The target is an ABM domain-containing protein from the SAR116 cluster, and the sequence here may be just one domain of it. The site is a largely helical surface where glutamates lie beside aromatic and aliphatic side chains.

Target sequence: MSSLDNSVIGINAILKPKDAGREWRNFVENLVLINKEKGYAFLYEIYELDGIVHLHQRFKDAVAYKKQFEFFSAEIAEEFYGFFEVQKIAVYGEVSKDIHKALAGINAKFFSTVARF

The binder is an antibody Fv, which starts as: VH: EVQLQESGPSLVKPSQTLSLTCSVTGDSNILVNWSWIRKFPGNKLEYMGYISVTGRTEYHPSLKSRISITRDTSKNQYYLQLNSVTTEDTATYYCASQAGIVWGAGTTVTVSS VL: DIVLTQSPATLSVTPGDSVSLSCRASQSVSNNLHWYQQKSHESPRLLIKYASTLESGIPSRFSGSGSGTDFTLSINSVETEDFGMYFCQQSGSWPYTFGGGTKLEIK

All structures and binding effects here are computed estimates that no experiment has tested. Binder residues carry H: (heavy chain) or L: (light chain), and unprefixed residues belong to the target. Numbering runs sequentially along each chain, without an antibody numbering scheme. Each variant is built on and compared with the working design, the best one so far.

## H:V32G

Q: I only have budget for variants that improve binding. Does H:V32G qualify?

A: It doesn't; predicted binding drops sharply. In CDR-H1, H:V32 rests against A77, E78 and Y81. With glycine, the complex cannot be modelled reliably. Glycine removes the side chain and loosens the backbone, and either effect could unsettle the loop. Valine stays.

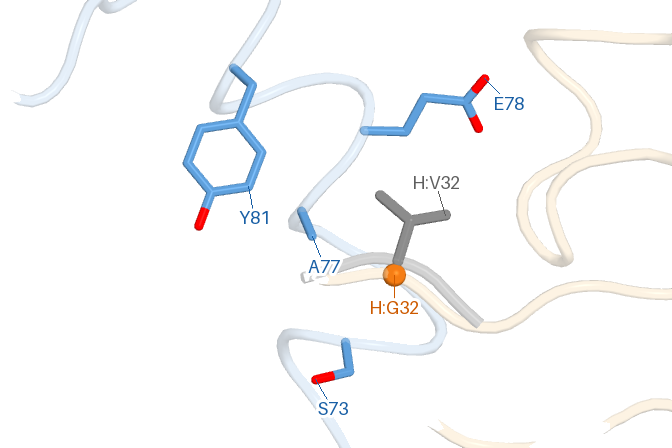
H:V32G beside S73, A77, E78 and Y81, with the old side chain in gray, the new in orange and target residues in blue. These views use one predicted model apiece and draw its polar contacts as dashes; the text follows the consensus of the predictions, so the two can differ.

## H:N33S, H:A99S and H:I101V

Q: Do H:N33S, H:A99S and H:I101V together make the binder less effective?

A: Yes, far less effective in the prediction. H:N33 in CDR-H1 hydrogen-bonds to S73 through both backbone and side chain. In CDR-H3, H:A99 makes a backbone hydrogen bond with A74, and H:I101 lies against E78 and E79. The variant has no dependable placement on the target, so the loss cannot be traced to one change. All three are discarded.

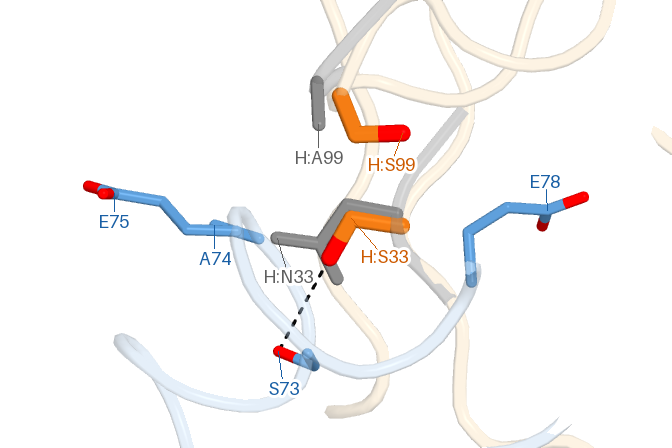
H:A99S and H:N33S with S73, A74, E75 and E78.

## H:L31Y

Q: Does H:L31Y make this a weaker binder?

A: Yes, it is predicted to be much weaker. H:L31 in CDR-H1 nestles among F69, A102 and I106, while its backbone hydrogen-bonds to Y81. Tyrosine leaves the binding arrangement uncertain. Its rigid ring and polar hydroxyl may suit this greasy pocket poorly, so leucine remains.

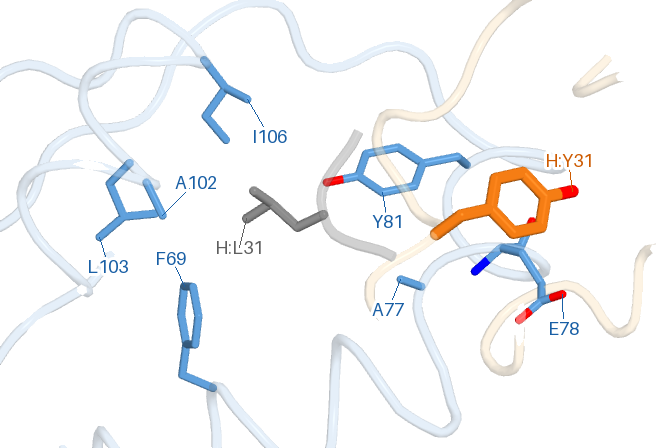
H:L31Y laid onto the earlier design's pose, among F69, Y81, A102, L103 and I106.

## H:A99R

Q: How does H:A99R alter the interaction with the target?

A: It leaves the predicted strength about the same. Alanine touches E75 and bonds backbone to backbone with A74. Arginine forms a salt bridge with E75, still bonds to the A74 backbone and engages E78. However, H:N33 loses its hydrogen bonds to S73, so gains and losses may cancel. The working design keeps alanine.

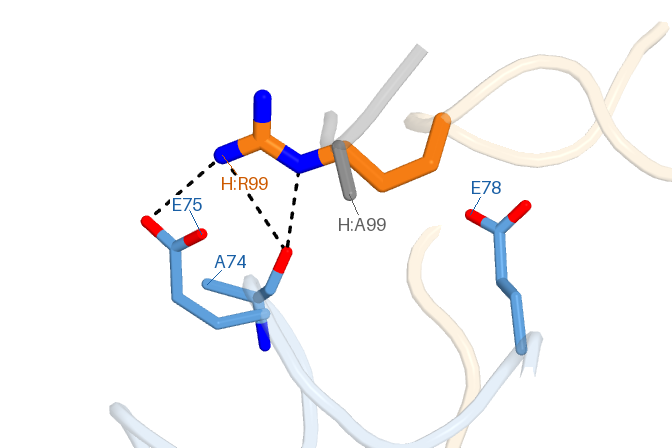
H:A99R with A74, E75 and E78.

## L:S91R

Q: I'm thinking about L:S91R. Is it worth it?

A: Probably, yes. A gain in binding is predicted. This CDR-L3 serine has no consistent contact with the target, whereas arginine reaches E75 and forms a salt bridge. H:V53 slips off S73, but the hydrogen bonds of H:N33 survive. Pairing with the glutamate at so little cost likely explains the gain, and L:S91R joins the working design.

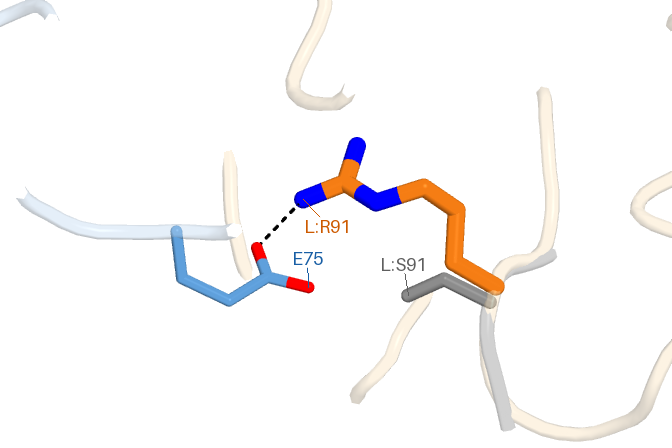
L:S91R and the target's E75.

## H:L31I, H:V32F and H:V53L

Q: What is the binding consequence of combining H:L31I, H:V32F and H:V53L?

A: Greatly reduced binding is predicted. Isoleucine at H:31 retains I106 but loses F69, F72 and the backbone bond to Y81. H:F32 and, in CDR-H2, H:L53 touch the same residues as the valines they replace. H:N29 gains hydrogen bonds, while H:N33 loses its backbone bond to S73. All three changes preserve hydrophobicity, which suggests that shape matters too. None is kept.

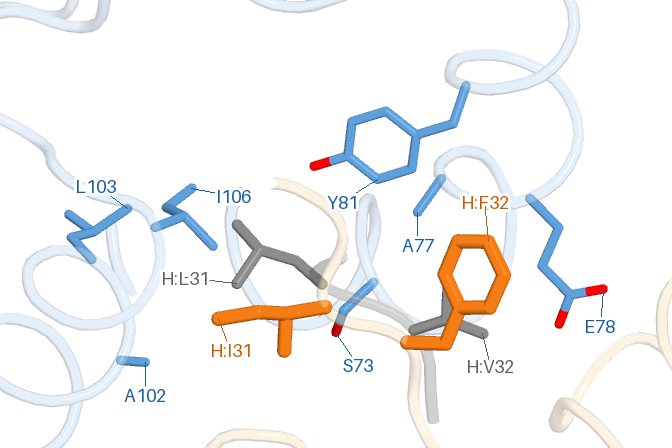
H:L31I and H:V32F with S73, A77, E78, Y81 and I106.

## H:I30T and L:S52D

Q: If I can only afford improvements, do H:I30T and L:S52D qualify as a pair?

A: They don't; predicted binding goes down. H:30 in CDR-H1 touches Y81 before and after, and L:52 in CDR-L2 makes no lasting contact either way, so the contacts leave the decline unexplained. Threonine offers less nonpolar surface, and aspartate adds negative charge against an acidic site. Either might contribute, and both are set aside.

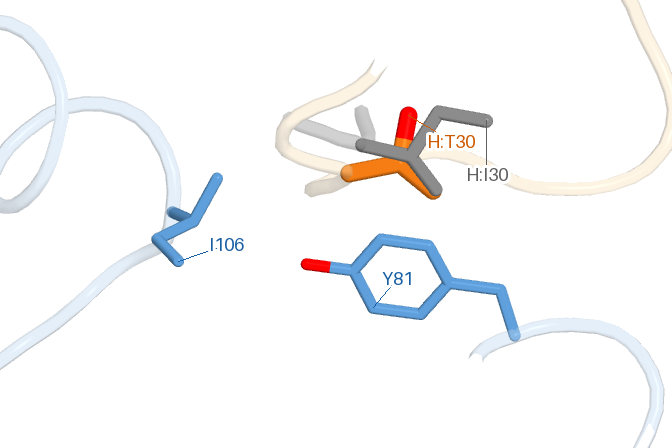
H:I30T near Y81 and I106.

## H:N29D

Q: Does H:N29D render the binder less effective?

A: No; it is modelled as about equally effective. This CDR-H1 asparagine only grazes G105 and I106. Aspartate, similar in size, settles against I106 but finds no charged partner. With no clear benefit, asparagine stays.

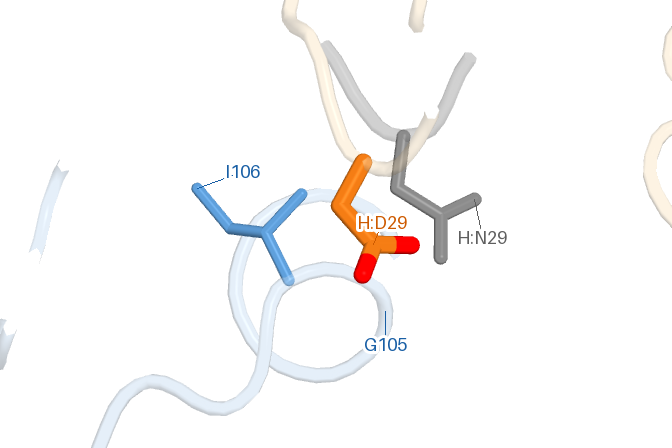
H:N29D beside G105 and I106.

## H:L31F and H:V53Y

Q: Do H:L31F and H:V53Y weaken the binder?

A: Yes, severely, according to the prediction. Phenylalanine extends the pocket contacts to Y81, A102 and L103, and its backbone bond moves from Y81 to S73. Tyrosine adds S73 and A102 to the F69 contact. Meanwhile, H:I30 leaves Y81, H:T54 leaves D98, and H:N33 loses its side-chain bond to S73. The rings may win their contacts by displacing their neighbours. The pair is dropped.

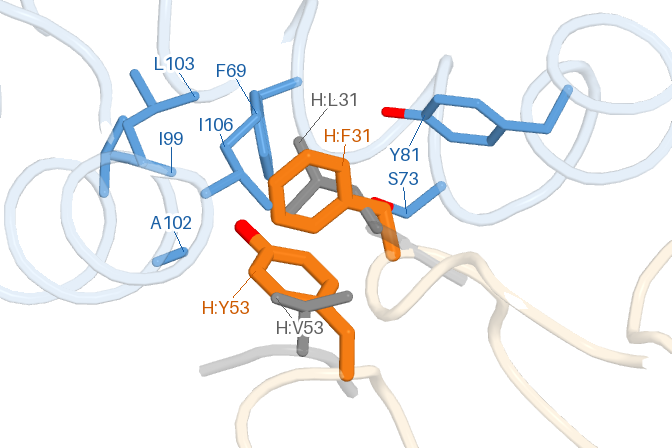
H:L31F and H:V53Y among F69, S73, Y81, A102, L103 and I106.

## H:D27Y and H:N33M

Q: How do H:D27Y and H:N33M together alter the interaction?

A: The predicted interaction is greatly diminished. H:D27 in CDR-H1 forms a salt bridge with K18, which uncharged tyrosine cannot make. Methionine likewise lacks the amide that H:N33 offers S73. No trustworthy complex emerges to show which loss matters more, and both original residues remain.

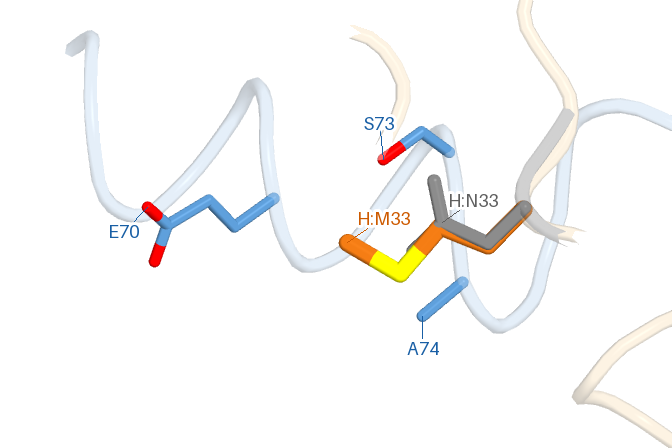
H:N33M near E70, S73 and A74.

## H:L31G and L:S56R

Q: What about H:L31G with L:S56R? Is that worth trying?

A: Probably not; binding is predicted to fall steeply. Glycine gives up leucine's contacts with F69, F72 and I106, along with the bond to Y81, and H:I30 shifts from Y81 to I106. In CDR-L2, arginine adds a hydrogen bond to the G82 backbone where serine had no stable contact. The vacated pocket is the likelier culprit, though neither change is tested alone. Neither is adopted.

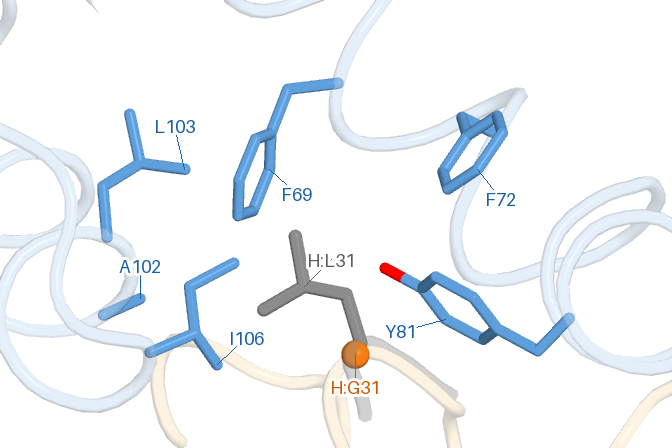
H:L31G among F69, F72, Y81, A102, L103 and I106.

## H:V53P and L:Y50R

Q: In short, what do H:V53P and L:Y50R do to binding?

A: They are predicted to enhance it. Proline keeps valine's contact with F69 and adds S73. In CDR-L2, arginine gives up tyrosine's hydrogen bond to E75 without finding a regular partner. An unfavorable close approach between L:E55 and E79 also disappears. Proline may stiffen CDR-H2, and extra positive charge may suit the acidic surface, but the credit cannot be divided. Both enter the working design.

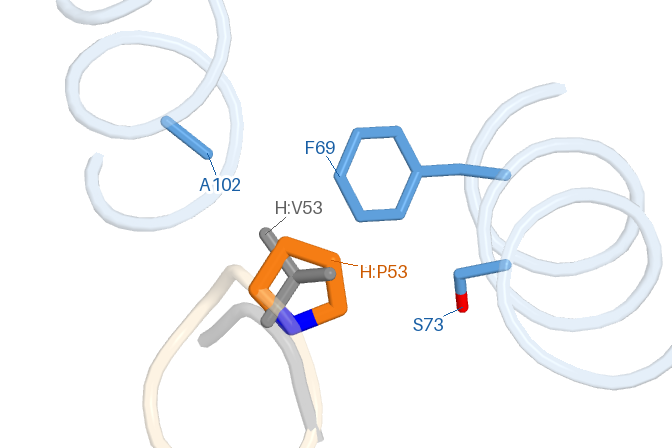
H:V53P with F69, S73 and A102.

## H:I101V

Q: My budget covers only gains in binding. Does H:I101V qualify?

A: It doesn't; predicted binding is essentially flat. Valine preserves both the packing against E78 and the backbone hydrogen bond to it, so isoleucine's extra carbon seems to matter little. This also makes H:I101V a less likely cause of the earlier loss with H:N33S and H:A99S. Isoleucine is retained.

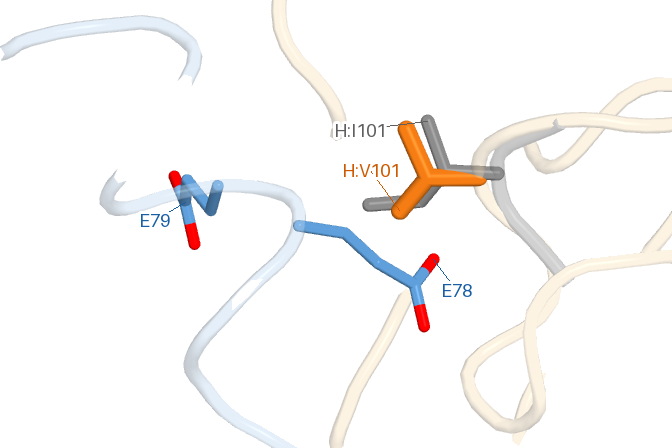
H:I101V next to E78 and E79.

## H:G100I

Q: Is the binder less effective with H:G100I?

A: Yes, less effective as modelled. Both residues merely brush E78, so the contacts offer no explanation. Glycine may allow a CDR-H3 backbone shape that branched isoleucine resists. The working design keeps glycine.

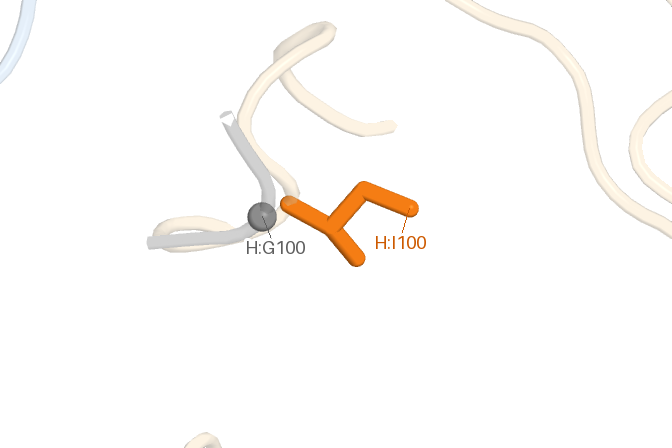
H:G100I, with no target residue near enough to be drawn.

## H:W34R, H:A99S and L:E55V

Q: Do H:W34R, H:A99S and L:E55V make a weaker binder?

A: No, a stronger one is predicted. In CDR-H1, arginine replaces a tryptophan with no persistent target contact and forms a salt bridge with E78. Serine at H:99 restores the A74 backbone bond and E75 packing, which had faded with alanine. L:V55 in CDR-L2 does not engage the target, but it removes a negative charge that once lay near E79.

Elsewhere, L:R50 meets I34 and L:S56 hydrogen-bonds to E23, while H:L31 loses its bond to Y81. Better charge matching is a plausible reason for the gain, though no change is isolated. All three are carried forward.

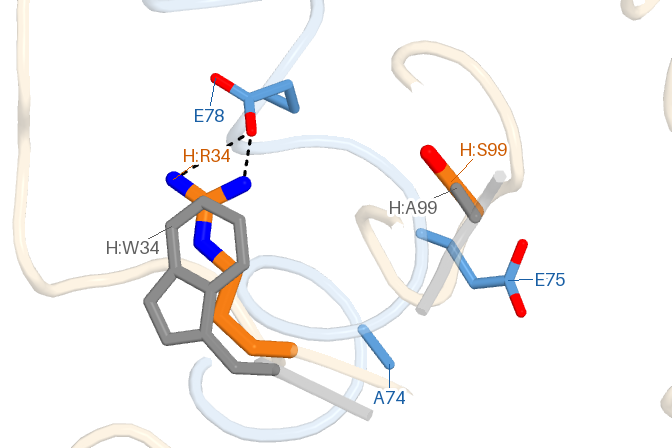
H:A99S and H:W34R with A74, E75 and E78.

## H:S99I

Q: What does H:S99I do to the interaction?

A: The interaction is predicted to diminish. Isoleucine lies against E75 and E78 but loses serine's backbone bond with A74. The next residues of CDR-H3 gain backbone bonds to E78, while H:R34 loses its salt bridge there. Since long arginine was tolerated at H:99 earlier, branching close to the backbone may be the trouble more than size. Serine stays.

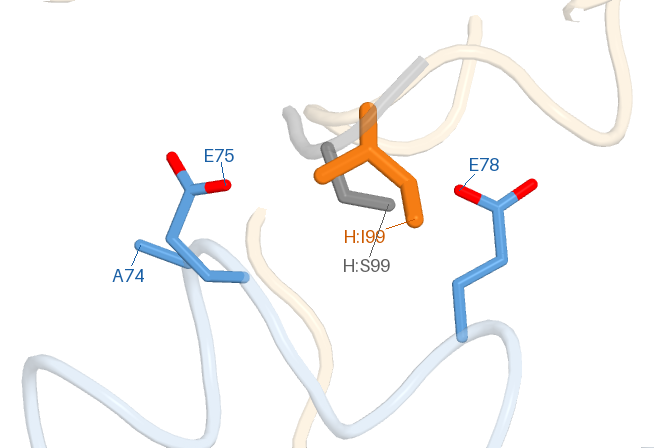
H:S99I with A74, E75 and E78.

## H:V32P, H:Q98R and H:I101T

Q: I'm considering H:V32P, H:Q98R and H:I101T together. Are they worth it?

A: Probably not; binding is expected to fall. Arginine at H:98 in CDR-H3 keeps the A74 contact and adds a salt bridge with E70. However, proline loses valine's hold on A77 and E78, and threonine leaves E79 and scarcely reaches E78. The H:N33 backbone bond to S73 and the L:R50 contact with I34 also vanish. These losses appear to outweigh the new charge pair, and the working design stands.

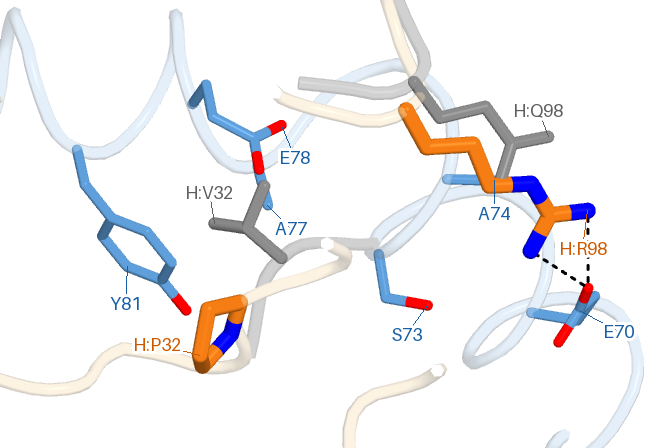
H:Q98R and H:V32P with E70, S73, A74, A77, E78 and Y81.

## What the target wants

The best design overall carries H:W34R, H:V53P, H:A99S, L:Y50R, L:E55V and L:S91R. It is predicted to bind far better than the start, with a confidently modelled interface.

Final sequences: VH: EVQLQESGPSLVKPSQTLSLTCSVTGDSNILVNRSWIRKFPGNKLEYMGYISPTGRTEYHPSLKSRISITRDTSKNQYYLQLNSVTTEDTATYYCASQSGIVWGAGTTVTVSS VL: DIVLTQSPATLSVTPGDSVSLSCRASQSVSNNLHWYQQKSHESPRLLIKRASTLVSGIPSRFSGSGSGTDFTLSINSVETEDFGMYFCQQRGSWPYTFGGGTKLEIK

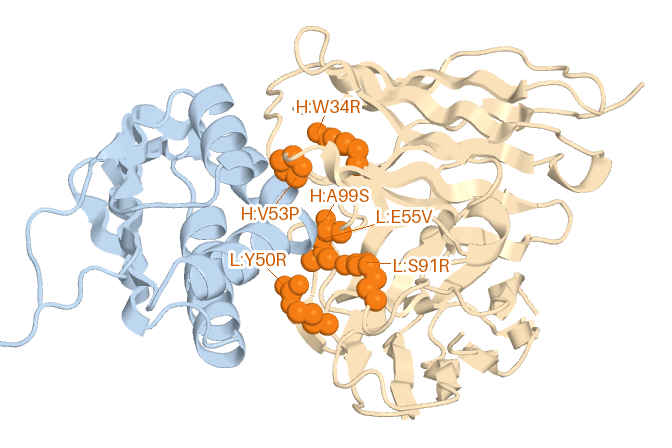
The whole final complex, with the target in pale blue, the binder in pale orange and side chains that differ from the start as orange spheres.

The predictions favor moderately sized nonpolar residues on the hydrophobic patch: H:I30 and H:L31 against I106, H:V32 against A77 and E78, and H:P53 against F69. Every variant replacing H:L31 or H:V32 does worse, although only H:L31Y and H:V32G are tested alone.

They also favor preserving the hydrogen bonds along the helix, with H:N33 on S73 and a small residue at H:99 whose backbone meets A74. Glycine suits H:100, while H:101 accepts isoleucine or valine.

Around these contacts, the models prefer complementary charges: L:R91 with E75, H:R34 with E78, the framework residue L:K49 with E79, and H:D27 with K18. Only L:S91R is shown to improve predicted binding by itself. The predictions argue against aromatic rings or glycine at H:31 and H:32, isoleucine at H:99 or H:100, and new salt bridges that come at the expense of the hydrogen bonds to S73.